Refining an antibody Fv against an AlpA family transcriptional regulator

The target is an AlpA family transcriptional regulator, or possibly one domain of it. Its sequence is: MNDLMTLADIAIMNKCSERHARDVLVKLPGFPGEAPTSTPRNRLWLRSEVRAFIHRKPAQITHIRLKAA

The site is a helical stretch with loops on either side, rich in basic residues. The binder is an antibody Fv, which starts as: VH: QVQLQQSGPGLVKPSQTLSLTCGISGDSITTISYYWNWLRQSPSRGLEWLGRTLYVSEWFNDYAVSMKSRITINPDTSRNQFSLQLNSVTPEDTAVYYCARFETDPNGGGLDNFDVWGRGTLVTVSS VL: QSVLTQPPSASGTPGQRVTISCSGSSSNIGSSSVNWYQQVPGKPPKLLIYYNNKRASGVSDRFSGSKSGTSASLAISGLQSEDEADYYCEADDSSLSGDVFGGGTKLTVL

This is the structural model for those sequences.
């Protein structure tokens, strides 16, 4: 089922804190946009899109500290 | 080793602007997963979070609801520092002001805390 | 007025166990982890307990933390004179989009 994910669900999938998911992960370049049913009080993403972003490679992109140039 | 160095005047007249600066050594202000915060502490209010700035491809600021009409936090990447401006101060703004780094939990290690603090700056608002 | 509620003071004699409570709501303690900070007079706060019950590096095992529902507790066993300090709880608050602190508890060792 291609269901919807909350920030808490994304944090569990990415194995990070909800605060990290809220403030960093979902703001990273390439992170999918919110689902059409998303609202400010109940922010939602499509599970398939989030899964594709997080599992794109066994890379550091979701668990690393990045520095801007 | 990351260190925070605070600077700024310790005396401000009522209705003026309080301005403080926090310099960062040992890390970059643009390191993802770090928030750069201002807090304050007074006998009447205890420890109070004022606001933060963080960089994730662009700058994001969050301010305490009680402060957001008067507060500005400005990052300066070229100097690796961030500032606090608090407008229209009154004697109730007298406090020890702290800058602090907050580390988010990117790896499920149980972080999410204020891990590095400046030494504090007493700011007295008095005529 | 602090968002998280702590008793303003606590006391004990050397060797005793003291607990300090921290009460919040579903938007903060109920949905995020709780940290505790110790502050000795004249110094900045120092991280004591994070993620509800984990001790920071160098913190004695006499300190322990717990969380249940919308409340948290810091316990200090084998109380010593150097434990005399102010103690603050802290959590993220989703409704305020920021960090909230307790009002602090001044611990006196009698």

Binder residues carry the prefix H: for the heavy chain or L: for the light chain, and target residues have no prefix. Numbering runs sequentially along each chain and follows no antibody scheme. Nothing here was measured in a lab: every structure and outcome is a computed prediction.

In the starting model, Arg19 forms salt bridges with L:Glu90, L:Asp92 and L:Asp99 of CDR-L3. CDR-H3 lies along Lys15, Ser17, Arg19 and His20, while CDR-H2 covers Asp23, Val24, Lys27, Leu28 and Pro29. CDR-H1 reaches Arg19, Asp23 and the more distant Arg65. Each variant is built on, and compared with, the best design so far, called the working design.

1. With H:Pro106Ser applied, binding to the target is presumably enhanced. This CDR-H3 position packs against His20 as either proline or serine, and elsewhere the salt bridge from L:Glu90 to Arg19 disappears. The contacts do not explain the gain, though removing the proline ring may let the loop settle more comfortably. The variant becomes the working design.

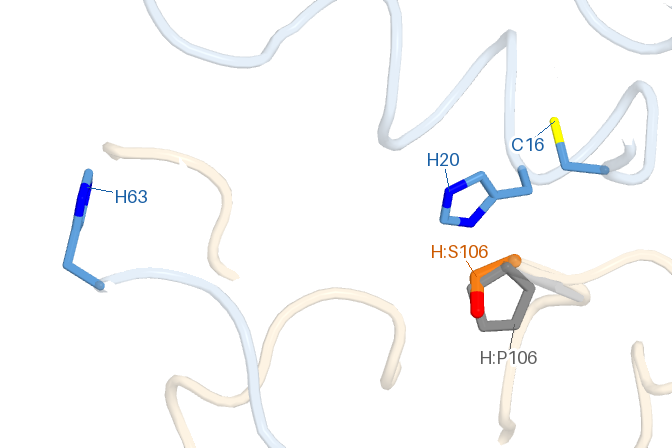
H:Pro106Ser near Cys16, His20 and His63, with the old side chain in gray, the new one in orange and target residues in blue. Only one of the repeated predictions is pictured each time, with dashes for its possible hydrogen bonds; the text counts only contacts that most of the models share.

2. H:Ser33Ile is likely a wash. The CDR-H1 serine only grazes His20 and Val24, and isoleucine grazes His20 alone. The larger, hydrophobic side chain finds no real packing, which may be why it adds nothing. H:Ser33 stays.

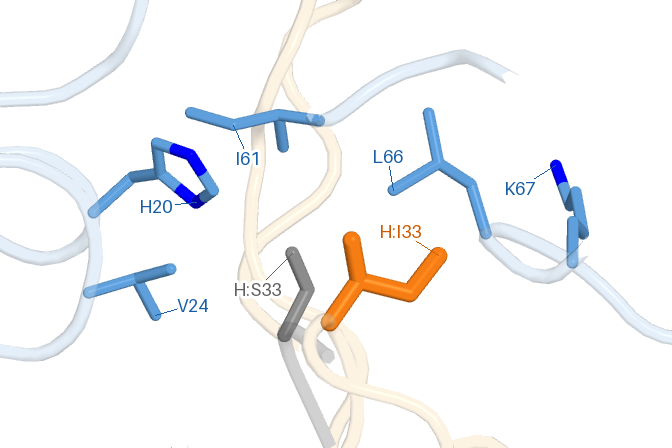
H:Ser33Ile with His20, Val24 and Ile61.

3. The H:Tyr34Ile + H:Thr104Ser variant should bind the target more tightly than the working design. By now H:Tyr34 in CDR-H1 has no steady target contact, and isoleucine has none either. In CDR-H3, serine keeps threonine's hydrogen bond and packing with His20, so the hydroxyl appears sufficient without the methyl group. Elsewhere, H:Tyr35 gains a hydrogen bond to the Arg19 backbone and the L:Glu90 salt bridge returns, while H:Asp105 stops packing on Ser17. The benefit may be indirect and cannot be assigned to either replacement. Both are carried forward.

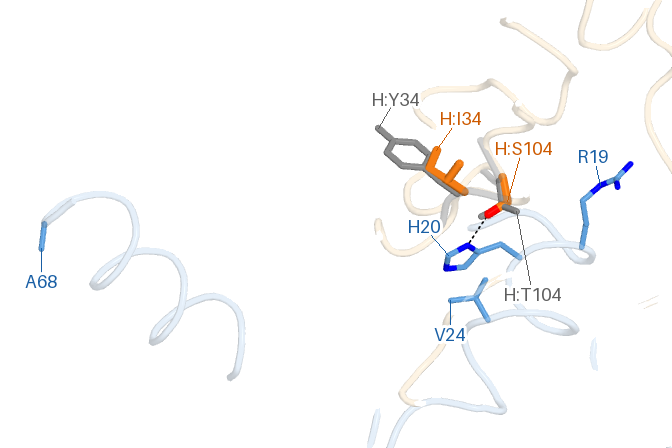
H:Tyr34Ile + H:Thr104Ser with Arg19, His20 and Val24.

4. H:Ser33Gly is a probable improvement on this target. Glycine makes the same faint contact with His20 and Val24 as serine, so no new interaction accounts for the result. Having no side chain, it may give CDR-H1 more room or allow a more favorable backbone conformation. H:Gly33 joins the working design.

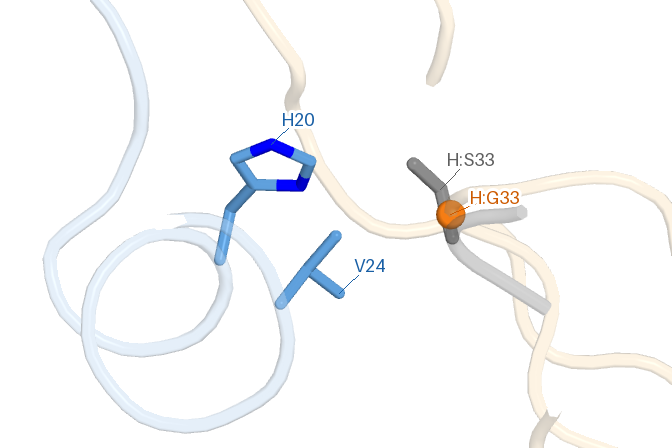
H:Ser33Gly with His20 and Val24.

5. After H:Phe60Tyr, the predicted affinity for the target is about the same. Either ring packs against Lys27 from CDR-H2, and the added hydroxyl makes no hydrogen bond to the target. The aromatic ring, which suits the long aliphatic stem of a lysine, seems to be the useful part. The working design is unchanged.

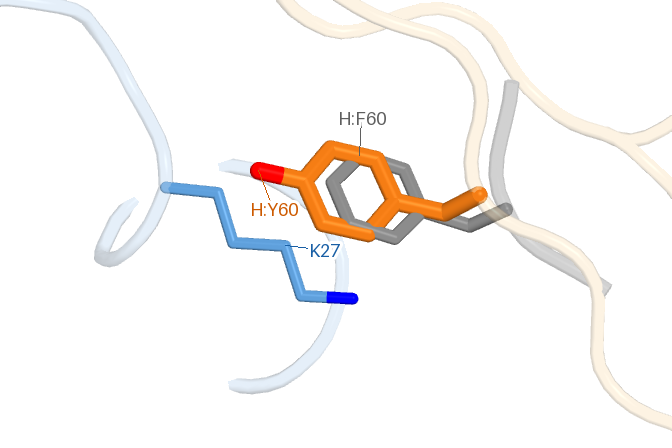
H:Phe60Tyr with Lys27.

6. Carrying H:Ile32Leu, the modelled complex appears about as stable as the working design's. Isoleucine at this CDR-H1 position just brushes Val24 and Leu28, whereas leucine packs against both. However, H:Tyr35 loses its hydrogen bond to the Arg19 backbone, and the two changes may cancel. H:Ile32 is retained.

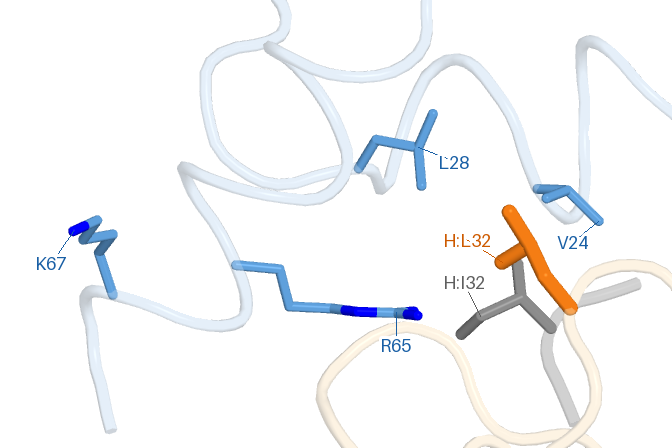
H:Ile32Leu with Val24 and Leu28.

7. With H:Ile32Trp applied, binding is presumably much reduced. In place of isoleucine's light touch on Val24 and Leu28, tryptophan packs against both, as well as His20, Ile61 and Arg65. More contact is not necessarily a better fit. Since leucine is tolerated, a plausible reading is that the space takes a medium aliphatic side chain but is crowded by an indole ring. The replacement is dropped.

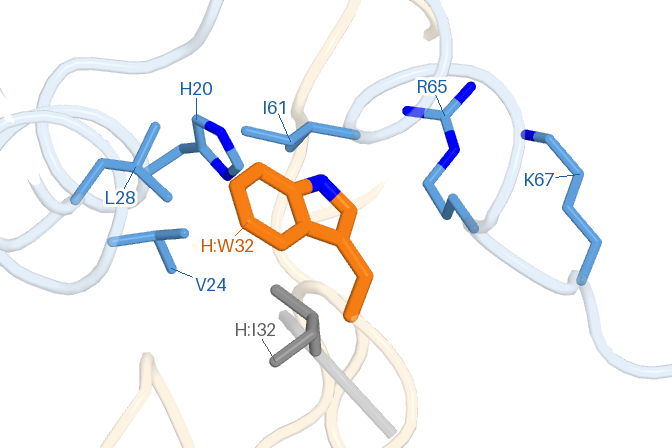
H:Ile32Trp with His20, Val24, Leu28, Ile61 and Arg65.

8. H:Tyr35Asp + H:Leu54Tyr + H:Phe60Tyr + H:Asn107Gly is likely an improvement. In CDR-H1, H:Tyr35 packs on Arg19 and Asp23 and hydrogen-bonds to both. Aspartate trades these contacts for a salt bridge with Arg19, at the price of sitting near the like charge of Asp23. In CDR-H2, H:Tyr54 keeps leucine's packing on Asp23 and adds a hydrogen bond to Lys27, while H:Tyr60 packs on Lys27 as phenylalanine does. In CDR-H3, H:Gly107 gives up most of asparagine's contact with Lys15. Arg19 also loses its salt bridge with L:Glu90 and its packing with L:Asp92. The new charge pair is an appealing explanation, but it is not tested alone, and only H:Phe60Tyr has been, to no clear effect. All four replacements enter the working design.

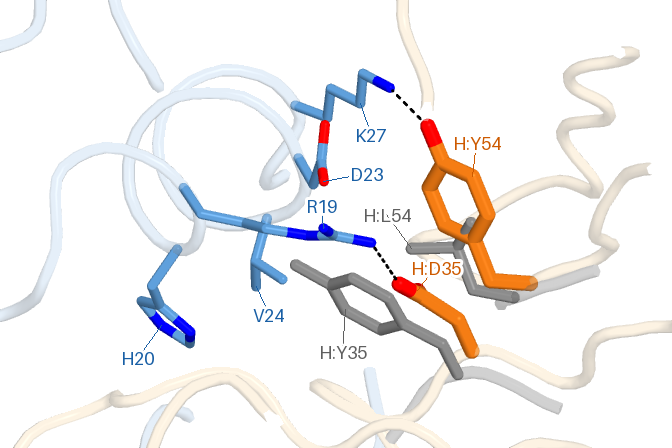
H:Tyr35Asp and H:Leu54Tyr with Arg19, Asp23 and Lys27.

9. The H:Asp112Asn variant should bind the target far less tightly than the working design. Asparagine preserves this CDR-H3 residue's hydrogen bond to Ser17, yet the Fv shifts on the target. The two side chains are nearly the same shape, which points to the lost negative charge. That charge may complement the basic surface around Arg19 or help hold the loop in place. H:Asp112 stays.

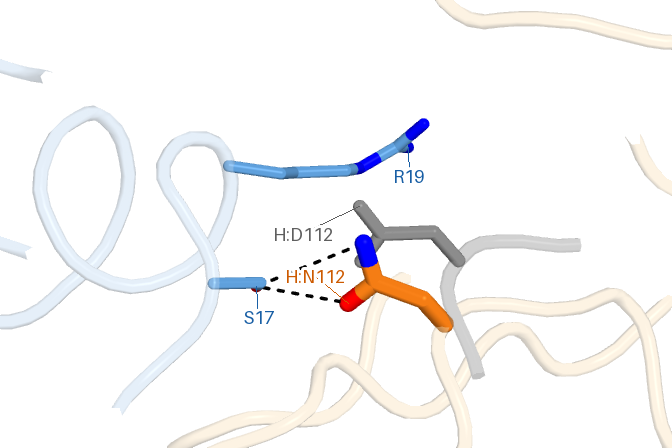
H:Asp112Asn with Ser17 and Arg19.

10. H:Arg52Tyr is a probable severe impairment. The CDR-H2 arginine looks awkward beside the like charges of Arg19 and Arg22, but it forms a salt bridge with Asp23. With tyrosine, the complex cannot be modelled with confidence, so no new contacts can be described. Losing the salt bridge, or forcing a rigid ring into this spot, probably outweighs any relief from repulsion. The arginine is kept.

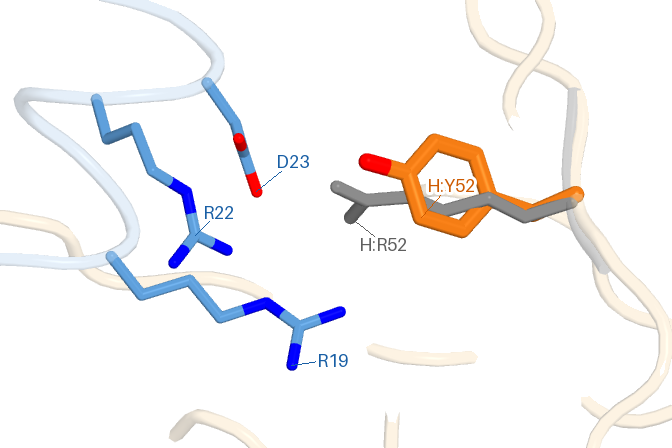
H:Arg52Tyr, laid onto the working design's pose, with Arg19, Arg22 and Asp23.

11. After L:Asp99Glu, the predicted affinity is far lower. Both acids form a salt bridge from CDR-L3 to Arg19. The variant even gains contacts: H:Ser57 hydrogen-bonds to the Lys27 backbone, H:Ser104 hydrogen-bonds to Arg19, and H:Asp105 packs on Ser17. None of this explains the drop, though the extra methylene may disturb the arrangement around Arg19. L:Asp99 remains.

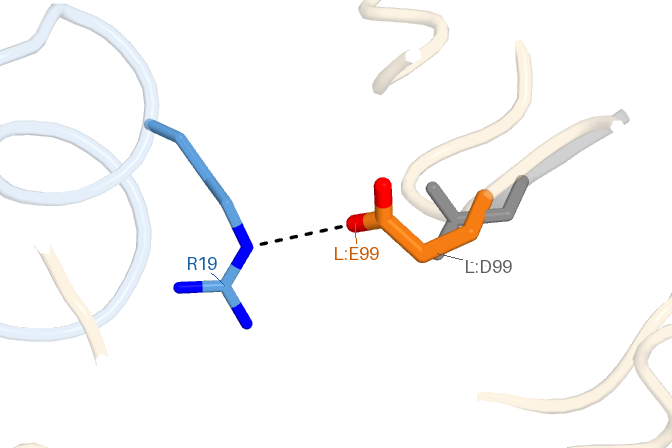
L:Asp99Glu with Arg19.

12. Carrying H:Ser57Asp, the modelled complex appears roughly as stable as before. Serine and aspartate both rest on Pro29 from CDR-H2, and H:Tyr54 loses its packing on Asp23. The new carboxylate forms no salt bridge with Lys27, suggesting that added negative charge does little here without a partner. The replacement is not adopted.

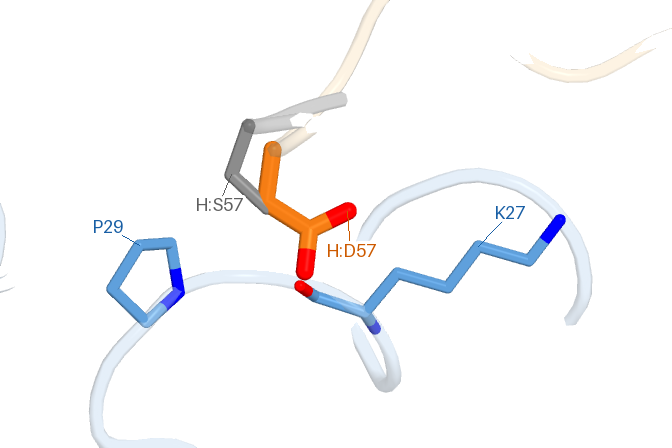
H:Ser57Asp with Lys27 and Pro29.

13. With H:Thr30Glu + H:Asp35His + H:Ser57Thr + H:Phe102Ile applied, binding is presumably reduced. In CDR-H1, H:Thr30 has no steady contact, whereas glutamate forms a salt bridge with Lys67. H:His35 packs on Arg19 and Asp23 but lacks aspartate's salt bridge. H:Thr57 still rests on Pro29, and H:Ile102 in CDR-H3 still packs on Arg19. Near the target's C-terminus, H:Asp27 pairs with Arg65 and H:Ile32 makes a backbone hydrogen bond with Leu66, while H:Arg101 comes close to the like charge of Arg65. Removing both an acid and an aromatic ring from around Arg19 may cost more than these outlying contacts repay, but no single replacement can be blamed. None is kept.

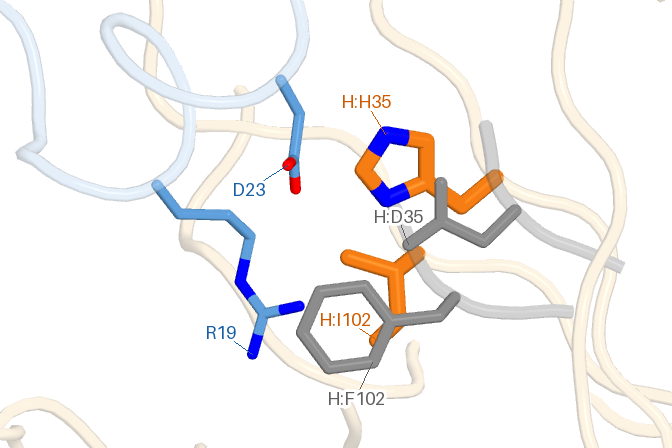
H:Asp35His and H:Phe102Ile with Arg19 and Asp23.

14. H:Tyr54Leu + H:Ser57Asp is likely a wash. Leucine loses tyrosine's hydrogen bond to Lys27 and only skims Asp23, while aspartate takes serine's place on Pro29. Because H:Ser57Asp alone is also neutral, H:Tyr54 seems dispensable and is probably not the main source of the gain in variant 8. The working design stands.

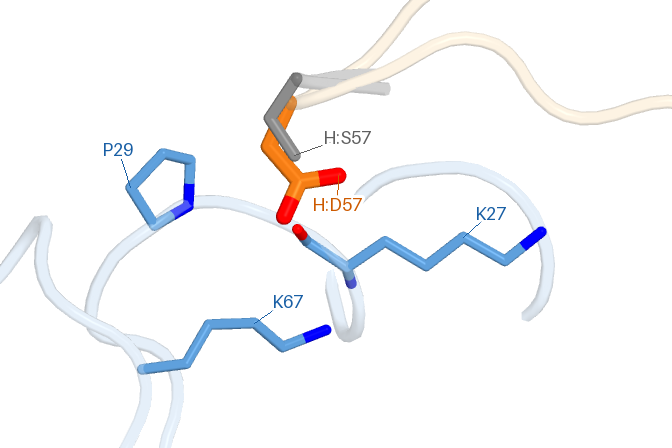
H:Ser57Asp with Lys27 and Pro29.

15. The H:Gly33Ile + L:Leu96Thr variant should bind the target less tightly than the working design. Glycine only grazes Val24, whereas isoleucine packs on His20 and Arg65, and the Fv shifts on the target. Position L:96 in CDR-L3 has no steady contact as either residue. Earlier, isoleucine matches serine at H:33 and glycine beats it, so giving up glycine is the likelier cause, although an indirect light-chain effect cannot be excluded. Both replacements are discarded.

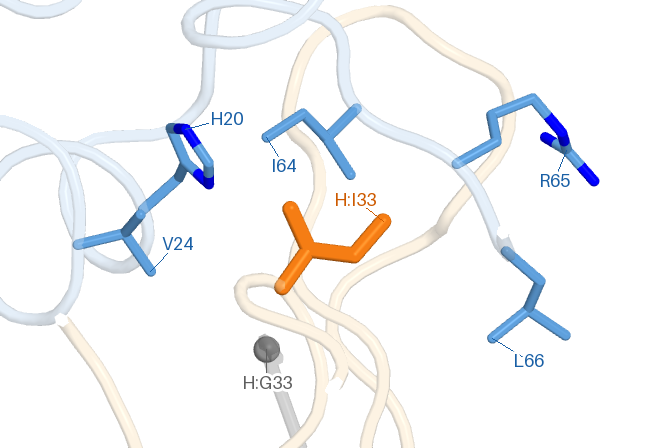
H:Gly33Ile with His20, Val24 and Arg65.

The best design overall is variant 8, which has a confidently modelled interface and is predicted to bind far better than the start. Its sequence is: VH: QVQLQQSGPGLVKPSQTLSLTCGISGDSITTIGIDWNWLRQSPSRGLEWLGRTYYVSEWYNDYAVSMKSRITINPDTSRNQFSLQLNSVTPEDTAVYYCARFESDSGGGGLDNFDVWGRGTLVTVSS VL: QSVLTQPPSASGTPGQRVTISCSGSSSNIGSSSVNWYQQVPGKPPKLLIYYNNKRASGVSDRFSGSKSGTSASLAISGLQSEDEADYYCEADDSSLSGDVFGGGTKLTVL

It carries H:Ser33Gly + H:Tyr34Ile + H:Tyr35Asp + H:Leu54Tyr + H:Phe60Tyr + H:Thr104Ser + H:Pro106Ser + H:Asn107Gly, with the light chain unchanged.

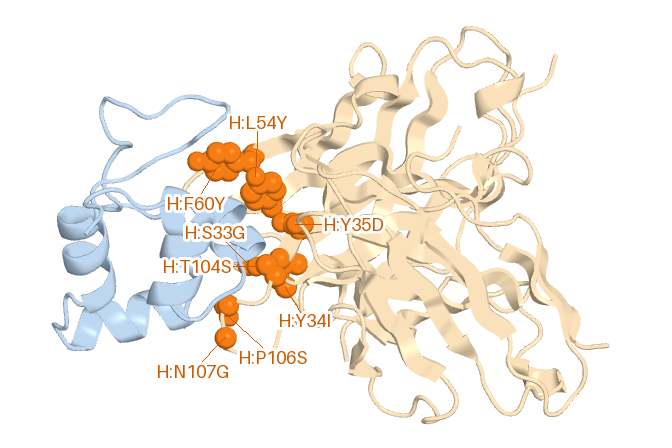
The whole final complex, with the target in pale blue, the binder in pale orange and side chains that differ from the start as orange spheres.

For this target, the predictions favor a binder centered on Arg19. Aspartates at H:35, L:92 and L:99 pair with it, L:Asp92 also engages Arg22, and H:Phe102 packs alongside. Asp23 calls for the opposite charge, supplied by H:Arg52. In CDR-H3, H:Asp112 and the backbone of H:Asp105 hold Ser17, while small serines at H:104 and H:106 fit against His20. CDR-H2 covers Lys27 to Pro29 with H:Val56 and more forgiving positions: tyrosine or leucine at H:54, serine or aspartate at H:57, and phenylalanine or tyrosine at H:60. In CDR-H1, the models prefer glycine at H:33 and a medium aliphatic residue at H:32.

They argue against a bulky ring at H:32, tyrosine in place of H:Arg52, neutralizing H:Asp112 and lengthening L:Asp99. Extra contacts toward the target's C-terminus come with no predicted gain, so the advantage appears to lie in well-placed charges and an uncrowded fit around Arg19, His20 and Asp23.